# Substitutions in an antibody Fv against a ribbon-helix-helix domain-containing protein

Target sequence: MIQGKEPREGAQSIAIDPFVSGFDMQLARPLSRSIRLNGFATCLRLERVYWEILGDMAQLNNCSINTLLSHVDREVHLRHGGVRNFSGLVRVVCVVHSLKEAGMEVVQRHWRETPQ

Starting Fv: VH: EVQLLESGGGLVQPGGSLRLSCAASGFTFSSFIMSWVRQAPGKGLEWVSSIDDEGENTYYADSVKGRFTISRDNSKNTLYLQMNSLRAEDTAVYYCARLRATPLPSPPNQPVWGQGTTVTVSS VL: QAVLTQPASLSASPGASASLTCTLRSGISVFFPLIYWYQQKPGSPPQYLLRYRSDSIKQQGSGVPSRFSGSKDASANAGILLISGLQSEDEADYYCMISKNNVSVFGGGTKLTVL

Backbone model:
């Protein structure tokens, strides 16, 4: 029997399935909200999943999403002189929060040997 | 230093109305979600209503929906509860509360409760 | 079908531990919510003790002794308030609470008696 094995070049197995059973594509739906940032009205467009994470973060701090985002905006101006892409910063803040909730370190330097 | 002081309780007949007030001091009132919680005589705590820091979104227990209205005036540091169509089962001590905590451990950032105001609904 | 169920009473001796449970209704997993605990003594408003979601997301109230701690029992679908080294002043009513989308609910409360 002539059983040739197909070449494996170009055949790659990706073990990550971002659309597993139960994934809700509505989480990726962009939603715009009018918000006030430190007294200035603006419109912020984020995917639904980020609005949900912001809601959880706001609940942990007993405040509104507007108050939470105003705090982020104020802190980035004070410490870093502002940021060009505020919505991008907000998405990163949401991801870092979620990783910390899962007990995962972000940007770890495990091999530093000077313990505190 | 953080204080919540309720007022406006009293005796009222079934079907009547009352408006409760809560004067807040010692913290930035406009930054926090505020709540009303009640406790009937000899009973446990029941959450009644909450309002977000801007006053735009309001939330109610099923037992009071359509009869009670929560509001706030951030310029006066005051929380309100308008109670209409009162029933005997609304008889309780009503607490004004900053009910949920924040991550900051210092007292101005921790939950605080008022001393309560008593509402009695009796014919 | 209460959302949160607490036993009505619990007794324990001074120096012992008390484990107060807050069981969530079927269909609500204890894994996700941030569970708040309050203490109330007769004639007084409630006071905040702590909140607990996980060992990485928890908070002790200001001035609350470390002998008060929170945890969860996933097999019982319950939040747990553990009070170790019981003292006579721990005799009080204890309430759990959860919030979702700014809608809050309390358990029925547990009266803890310290004999």
């Amino acid at each position: 029997m002539i059983q040739g094995k197909e070449p494996r070049e170009g055949a790659q197995s990706i073990a990550i399935d971002p659309f597993v059973s139960g994934f809700d594509m509505q989480l990726a739906r962009p939603l715009s909200r009018s918000i006030r940032l430190n007294g200035f009205a603006t419109c912020l467009r984020l995917e639904r999943v980020y609005w949900e994470i912001l809601g959880d973060m706001a609940q942990l701090n007993n405040c509104s999403i507007n108050t939470l985002l105003s705090h982020v905006d104020r802190e980035v101006h004070l410490r870093h002189g502002g940021v060009r892409n505020f919505s991008g910063l907000v998405r990163v803040v949401c991801v870092v929060h979620s990783l910390k909730e899962a007990g995962m370190e972000v940007v770890q330097r495990h091999w530093r040997e000077t313990p505190q | 230093e953080v204080q919540l002081l309720e007022s406006g309780g009293g005796l009222v007949q079934p079907g009547g109305s009352l408006r409760l007030s809560c004067a807040a001091s010692g913290f930035t009132f406009s930054s926090f979600i505020m709540s009303w919680v009640r406790q009937a005589p000899g009973k446990g705590l029941e959450w009644v209503s909450s309002i977000d820091d801007e006053g735009e979104n309001t939330y109610y227990a099923d037992s009071v929906k359509g009869r009670f209205t929560i509001s706030r005036d951030n310029s006066k540091n005051t929380l309100y509860l308008q109670m209409n169509s009162l029933r005997a089962e609304d008889t309780a001590v009503y607490y004004c509360a900053r009910l949920r905590a924040t991550p900051l451990p210092s007292p101005p950032n921790q939950p605080v409760w008022g001393q309560g105001t008593t509402v009695t609904v009796s014919s | 079908q209460a959302v949160l169920t607490q036993p009505a009473s619990l007794s324990a001796s001074p120096g012992a531990s008390a484990s107060l449970t807050c069981t969530l209704r079927s269909g609500i997993s204890v894994f996700f919510p941030l569970i708040y605990w309050y203490q109330q003594k007769p004639g007084s408003p409630p006071q905040y003790l702590l909140r607990y979601r996980s060992d990485s997301i928890k908070q002790q109230g200001s001035g609350v002794p470390s002998r008060f701690s929170g945890s969860k029992d996933a097999s019982a679908n319950a939040g747990i308030l553990l009070i170790s080294g019981l003292q006579s002043e721990d005799e009080a009513d204890y309430y759990c609470m959860i919030s979702k989308n700014n809608v809050s609910v309390f358990g029925g409360g547990t009266k803890l008696t310290v004999l």

The site on this ribbon-helix-helix domain-containing protein centres on a loop, Asn62 to Ser64, flanked by helical residues including Asp56, Gln59, Leu60, Asn61, Asn66 and Thr67. Another helical stretch contributes Glu101. In the starting complex, the heavy chain (HC) surrounds the loop and reaches target Arg36, while the light chain (LC) covers target Leu60 and the acidic Asp56 and Glu101.

Binder residues are marked HC or LC, unmarked residues belong to the target, and numbering is sequential along each chain rather than by an antibody scheme. Each step modifies the incumbent, the best design so far, and is compared with it. All structures and binding effects are a prediction model's estimates, presumably reasonable but not measured.

## Step 1. HC Ile33→Leu + LC Ile57→Val

If HC Ile33→Leu + LC Ile57→Val is engineered into the Fv, the target is predicted to find it a tighter partner. HC Leu33 keeps both backbone hydrogen bonds to Asn62 but gives up packing against Cys63, and LC Val57 still rests on Glu101. Nearby, HC Asp53 gains a hydrogen bond to the Ser64 backbone, suggesting a better-seated target loop. Neither substitution can be credited alone, and both are carried forward.

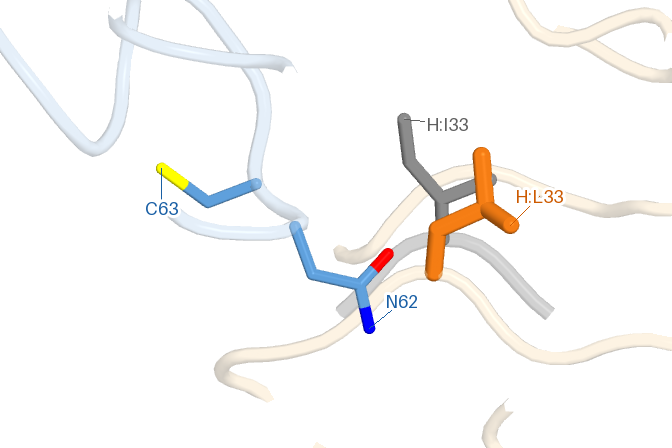
HC Ile33→Leu beside target Asn62 and Cys63, with the old side chain gray, the new one orange and target residues blue. Here and below, any dashes link polar atoms that lie close in one sampled model; the text counts only contacts that most of the models share.

## Step 2. HC Arg100→Asn + LC Ser99→Gln

The predicted affinity conferred by HC Arg100→Asn + LC Ser99→Gln trails far behind that of the incumbent. HC Arg100 packs against Gln59 and Asn62 and hydrogen-bonds to the latter, while the LC Ser99 backbone bonds to Gln59. The variant cannot be placed reliably, so its contacts are unknown, but asparagine may be too short to replace arginine.

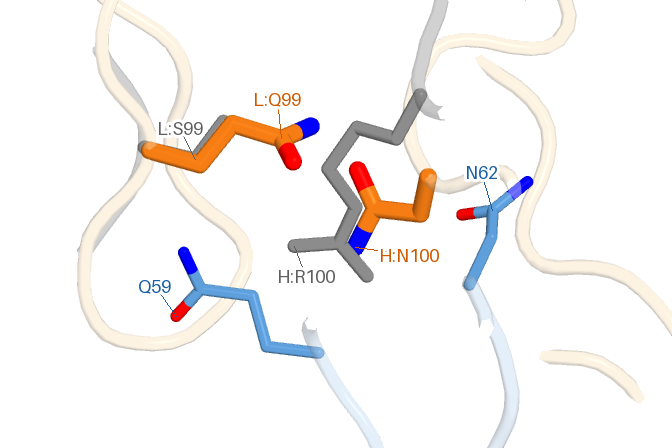
HC Arg100→Asn + LC Ser99→Gln near target Gln59 and Asn62, with the variant overlaid on the incumbent's pose.

## Step 3. HC Glu54→Asp + HC Arg100→Lys

In this model, HC Glu54→Asp + HC Arg100→Lys appears to leave the Fv much worse at binding the target. In the incumbent, HC Glu54 forms a salt bridge with Arg36 and a hydrogen bond with Asn66. Both substitutions conserve charge, yet no dependable complex emerges. Lysine may lack what arginine's flat, hydrogen-bonding guanidinium group offers Asn62.

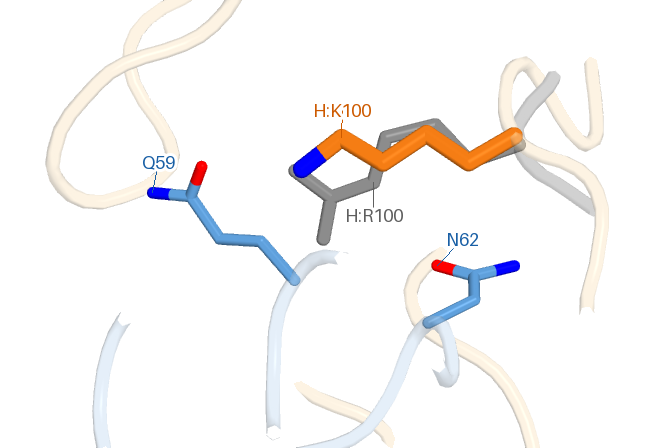
HC Arg100→Lys beside target Gln59 and Asn62.

## Step 4. HC Pro103→Trp + LC Val57→Lys

If HC Pro103→Trp + LC Val57→Lys is tested, it is expected to come out behind the incumbent. HC Trp103 trades proline's packing on Asn61 for a backbone hydrogen bond and leans on Leu60. LC Arg51 loses its own packing there, perhaps displaced by the bulky indole. LC Lys57 lies against Glu101 without forming a salt bridge, despite their opposite charges.

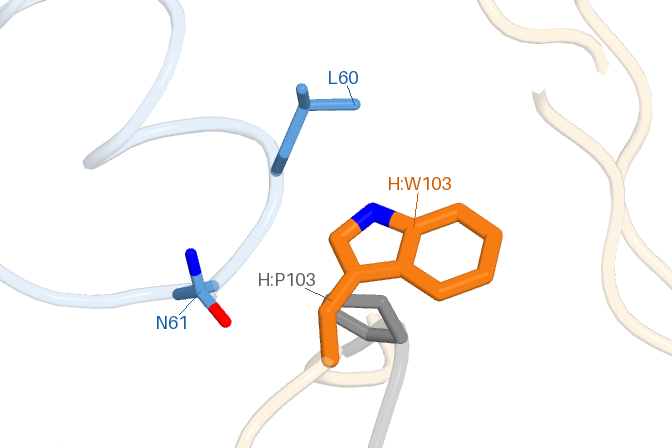
HC Pro103→Trp beside target Leu60 and Asn61.

## Step 5. HC Ser31→Asn + HC Arg100→Pro

Variant HC Ser31→Asn + HC Arg100→Pro behaves in the model as a severely compromised binder, with no trustworthy placement. HC Ser31 only grazes Asn62 and Cys63, so the arginine seems the greater loss. Proline cannot donate a hydrogen bond to Asn62 and may also distort CDR-H3.

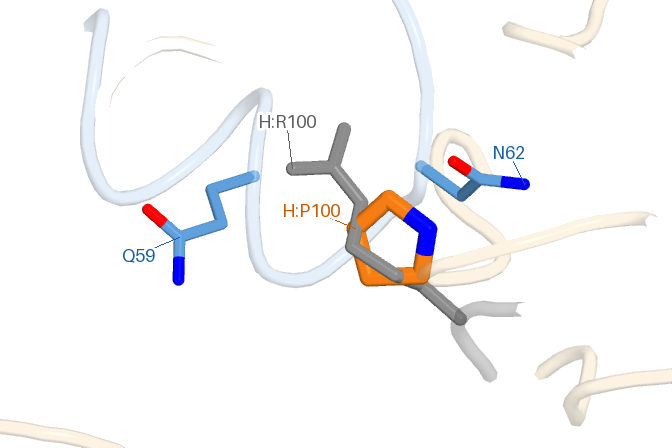
HC Arg100→Pro near target Gln59 and Asn62, superimposed on the incumbent's pose.

## Step 6. HC Glu54→Leu + HC Ala101→Lys

With HC Glu54→Leu + HC Ala101→Lys introduced, computed affinity falls sharply, and the binding geometry becomes uncertain. Leucine offers no polar group to Arg36 or Asn66. HC Ala101 lightly touches Leu60, Asn61 and Asn62, where a long, charged lysine may not fit. Either change could be responsible.

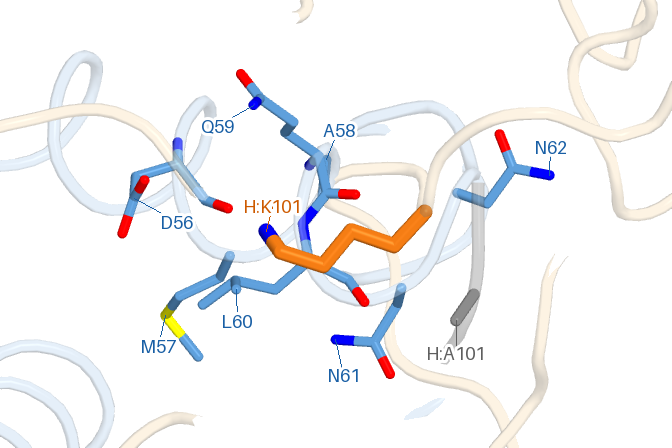
HC Ala101→Lys near target Asp56 through Asn62, overlaid on the incumbent's pose.

## Step 7. HC Leu33→Thr + LC Arg53→Met

If HC Leu33→Thr + LC Arg53→Met is built in, the target is expected to find the Fv a far looser partner. No reliable complex is obtained. HC Leu33 bonds to Asn62 through backbone atoms that threonine also has, whereas neutral methionine cannot reproduce the salt bridges from LC Arg53 to Asp56 and Glu101. Lost charge pairing is thus the likelier cause.

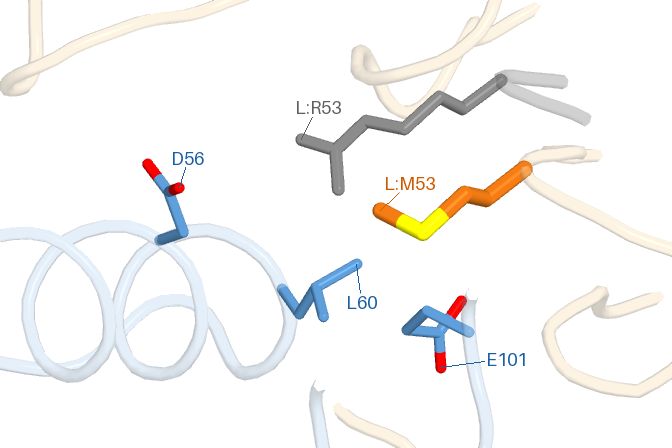
LC Arg53→Met beside target Asp56, Leu60 and Glu101.

## Step 8. HC Phe32→Glu + LC Arg53→Asn

The modelled affinity conferred by HC Phe32→Glu + LC Arg53→Asn lies far below the incumbent's, and the variant's position is unresolved. Glutamate puts a charge where an aromatic ring lay against Asn62, and asparagine removes the positive partner of Asp56 and Glu101. Both sides of the interface may suffer.

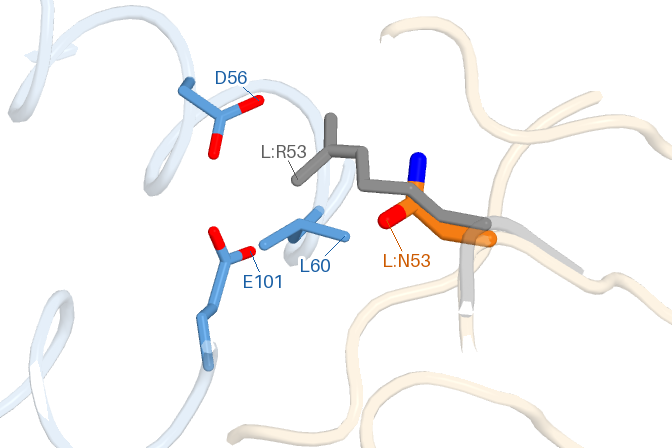
LC Arg53→Asn near target Asp56, Leu60 and Glu101, superimposed on the incumbent's pose.

## Step 9. HC Glu54→Asp + HC Pro103→Met

In this model, HC Glu54→Asp + HC Pro103→Met appears to leave the Fv better at binding the target. The shorter HC Asp54 loses the Arg36 salt bridge and only brushes Asn66, and LC Ser99 loses its bond to Gln59. HC Met103, however, replaces proline's packing with a backbone hydrogen bond to Asn61. A backbone freed from the proline ring may outweigh those losses. Both substitutions join the incumbent, and the tolerance of aspartate points to HC Arg100→Lys as the problem in step 3.

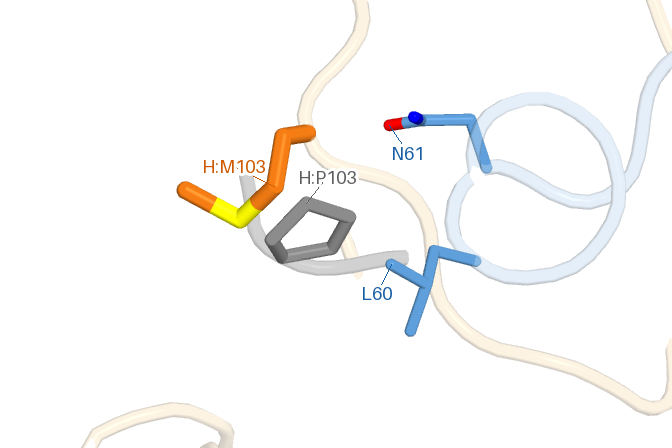
HC Pro103→Met beside target Leu60 and Asn61.

## Step 10. HC Leu33→Ile + HC Leu104→Ser

If HC Leu33→Ile + HC Leu104→Ser is tested, it is predicted to come out about level with the incumbent. HC Ile33 keeps the backbone bonds and adds packing on Asn62 and Cys63, while HC Phe32 loses its packing on Asn62. HC Leu104 lay against Asn61, Cys63 and His71, but serine merely skims Asn61. HC Asp54 gains a salt bridge to Arg36. Gains and losses may cancel, and the incumbent stays.

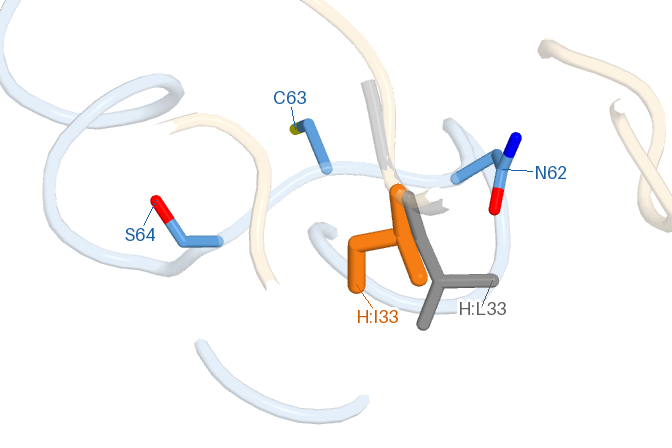
HC Leu33→Ile beside target Asn62, Cys63 and Ser64.

## Step 11. HC Arg100→Lys + LC Leu34→Tyr

Variant HC Arg100→Lys + LC Leu34→Tyr is modelled as a much poorer binder, without a credible docking position. As in step 3, positive charge alone may not preserve the arginine's hold on Asn62. Tyrosine could also crowd Leu60, against which LC Leu34 makes a hydrophobic contact.

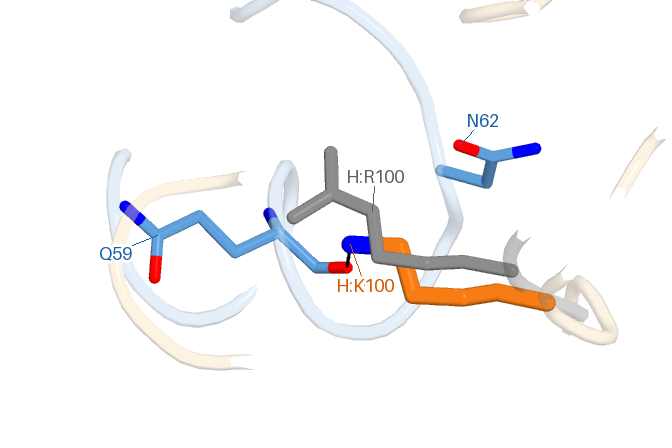
HC Arg100→Lys with target Gln59 and Asn62.

## Step 12. HC Phe32→Asn + HC Arg100→Leu

With HC Phe32→Asn + HC Arg100→Leu introduced, predicted affinity drops steeply, and no well-defined complex remains. Both original side chains press against Asn62. Asparagine lacks the ring's broad surface and leucine's side chain cannot hydrogen-bond, so Asn62 probably loses two supports at once.

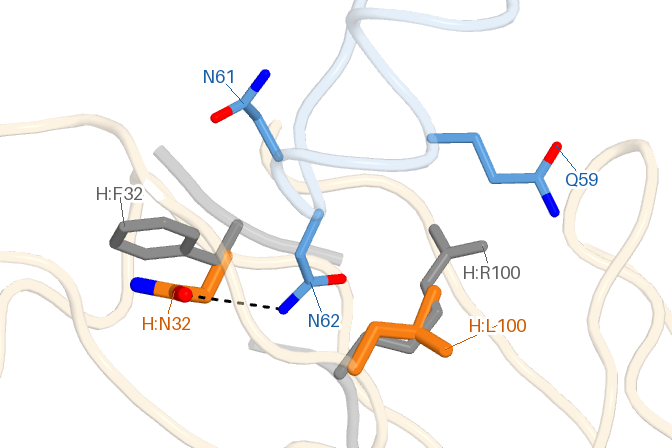
HC Phe32→Asn + HC Arg100→Leu beside target Gln59, Asn61 and Asn62.

## Step 13. HC Arg100→Asn + LC Arg51→Ile

If HC Arg100→Asn + LC Arg51→Ile is engineered in, the Fv is predicted to be a much looser partner, of uncertain orientation. LC Arg51, a framework residue, lies along Leu60 and hydrogen-bonds to its backbone. An isoleucine side chain cannot make that bond, but its cost cannot be separated from that of removing HC Arg100 from Asn62.

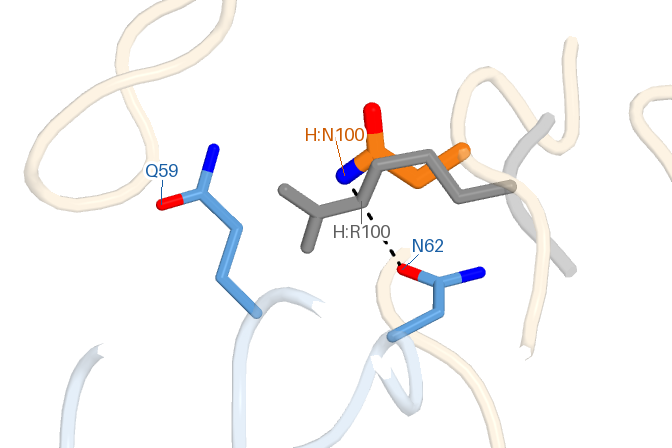
HC Arg100→Asn beside target Gln59 and Asn62.

## Step 14. HC Ser31→Asn + HC Thr102→Val

The computed affinity conferred by HC Ser31→Asn + HC Thr102→Val trails that of the incumbent. HC Val102 still packs against Asn61 but, having a methyl in place of the hydroxyl, loses the hydrogen bond to its backbone. HC Asn31 packs on Thr67, which serine hardly reached, and HC Met103 gains a backbone bond to Leu60. These additions apparently fail to compensate.

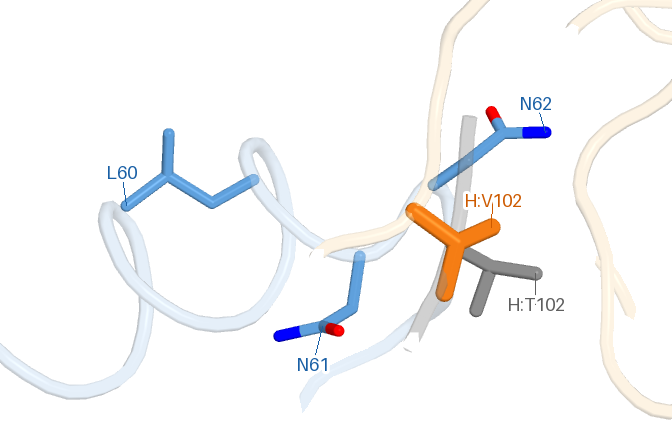
HC Thr102→Val beside target Leu60, Asn61 and Asn62.

## Step 15. LC Leu34→Ile + LC Asn102→Asp

In this model, LC Leu34→Ile + LC Asn102→Asp appears to leave the Fv worse at binding. LC Ile34 still rests on Leu60, and LC Asp102, like the asparagine, makes only marginal contact with Gln59. The contacts do not explain the decline.

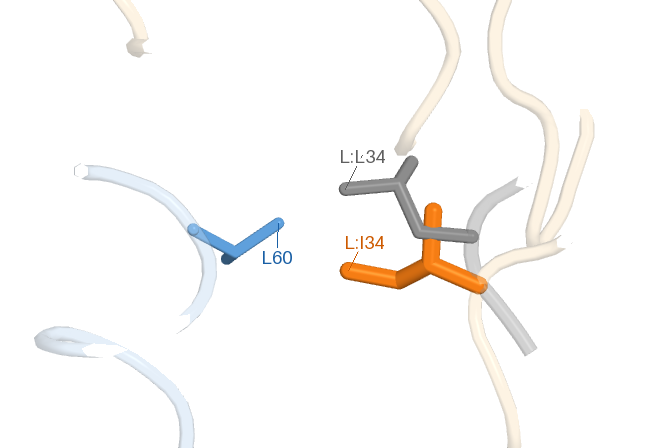
LC Leu34→Ile beside target Leu60.

## Step 16. HC Arg100→Ser + LC Leu34→Tyr

If HC Arg100→Ser + LC Leu34→Tyr is tested, it is expected to finish far behind the incumbent. The model settles on no convincing arrangement. Serine is probably too small to cover Asn62 as arginine does, and tyrosine may again be too large beside Leu60, although its effect is not isolated.

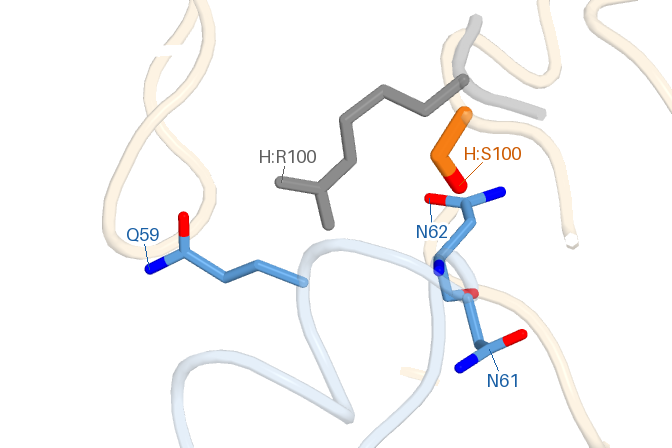
HC Arg100→Ser near target Gln59, Asn61 and Asn62, overlaid on the incumbent's pose.

## Step 17. HC Leu104→Ser + LC Val57→Ser

Variant HC Leu104→Ser + LC Val57→Ser behaves in the model as an improved binder. LC Ser57 hydrogen-bonds to Glu101, where valine offered only nonpolar packing. HC Ser104 gives up leucine's packing on Asn61, Cys63 and His71, while neighbouring HC Met103 gains contact with His97. A hydroxyl plausibly suits the carboxylate better, and HC Leu104→Ser brought no net gain in step 10, but neither step isolates a substitution. Both are carried forward.

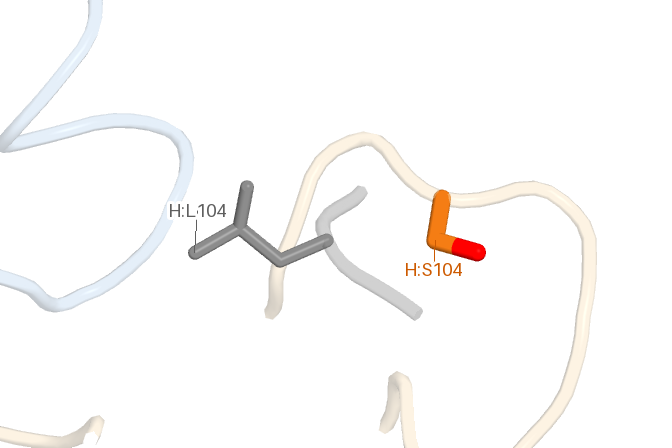
HC Leu104→Ser, with the previous binder overlaid on the new pose and no target residue near enough to draw.

## The best design and what the target wants

Final Fv: VH: EVQLLESGGGLVQPGGSLRLSCAASGFTFSSFLMSWVRQAPGKGLEWVSSIDDDGENTYYADSVKGRFTISRDNSKNTLYLQMNSLRAEDTAVYYCARLRATMSPSPPNQPVWGQGTTVTVSS VL: QAVLTQPASLSASPGASASLTCTLRSGISVFFPLIYWYQQKPGSPPQYLLRYRSDSSKQQGSGVPSRFSGSKDASANAGILLISGLQSEDEADYYCMISKNNVSVFGGGTKLTVL

The step 17 variant is the best overall and is predicted to bind far better than the start. It carries HC Ile33→Leu + HC Glu54→Asp + HC Pro103→Met + HC Leu104→Ser + LC Ile57→Ser, and its interface is modelled with confidence.

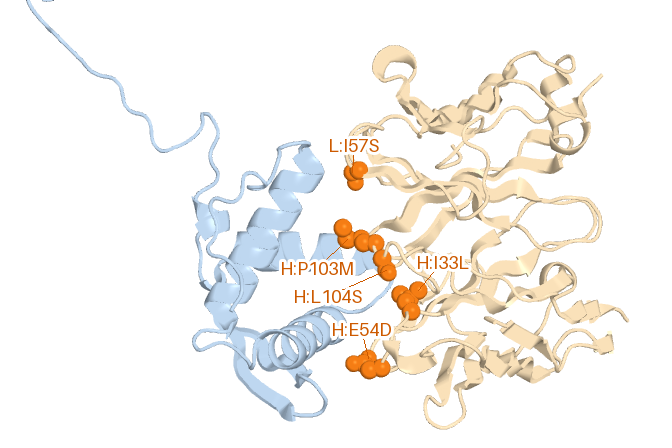
The whole final complex, with the target pale blue, the binder pale orange and side chains that differ from the start as orange spheres.

Because substitutions come in pairs, preferences at single positions are inferences. The predictions favor enclosing target Asn62 with arginine at HC 100, an aromatic ring at HC 32 and the backbone of HC 33, where leucine or isoleucine serves. Alongside, HC Asp53 hydrogen-bonds to Ser64 and Thr67, and HC Thr102 packs against Asn61.

Around target Leu60, they favor LC Leu34, LC Arg51 and a flexible methionine at HC 103, which combines backbone hydrogen bonds with packing on Leu60, Asn61 and His97. The acidic patch is best met by arginine at LC 53, bridging Asp56 and Glu101, with small hydroxyl side chains at LC 56 and LC 57. The Arg36 salt bridge and a large side chain at HC 104 appear dispensable.

The predictions disfavor, above all, replacing HC Arg100, even with lysine, or removing the charge at LC 53. More tentatively, they argue against polar residues at HC 32, leucine at HC 54, lysine at HC 101, valine at HC 102, tryptophan at HC 103, and tyrosine or isoleucine at LC 34.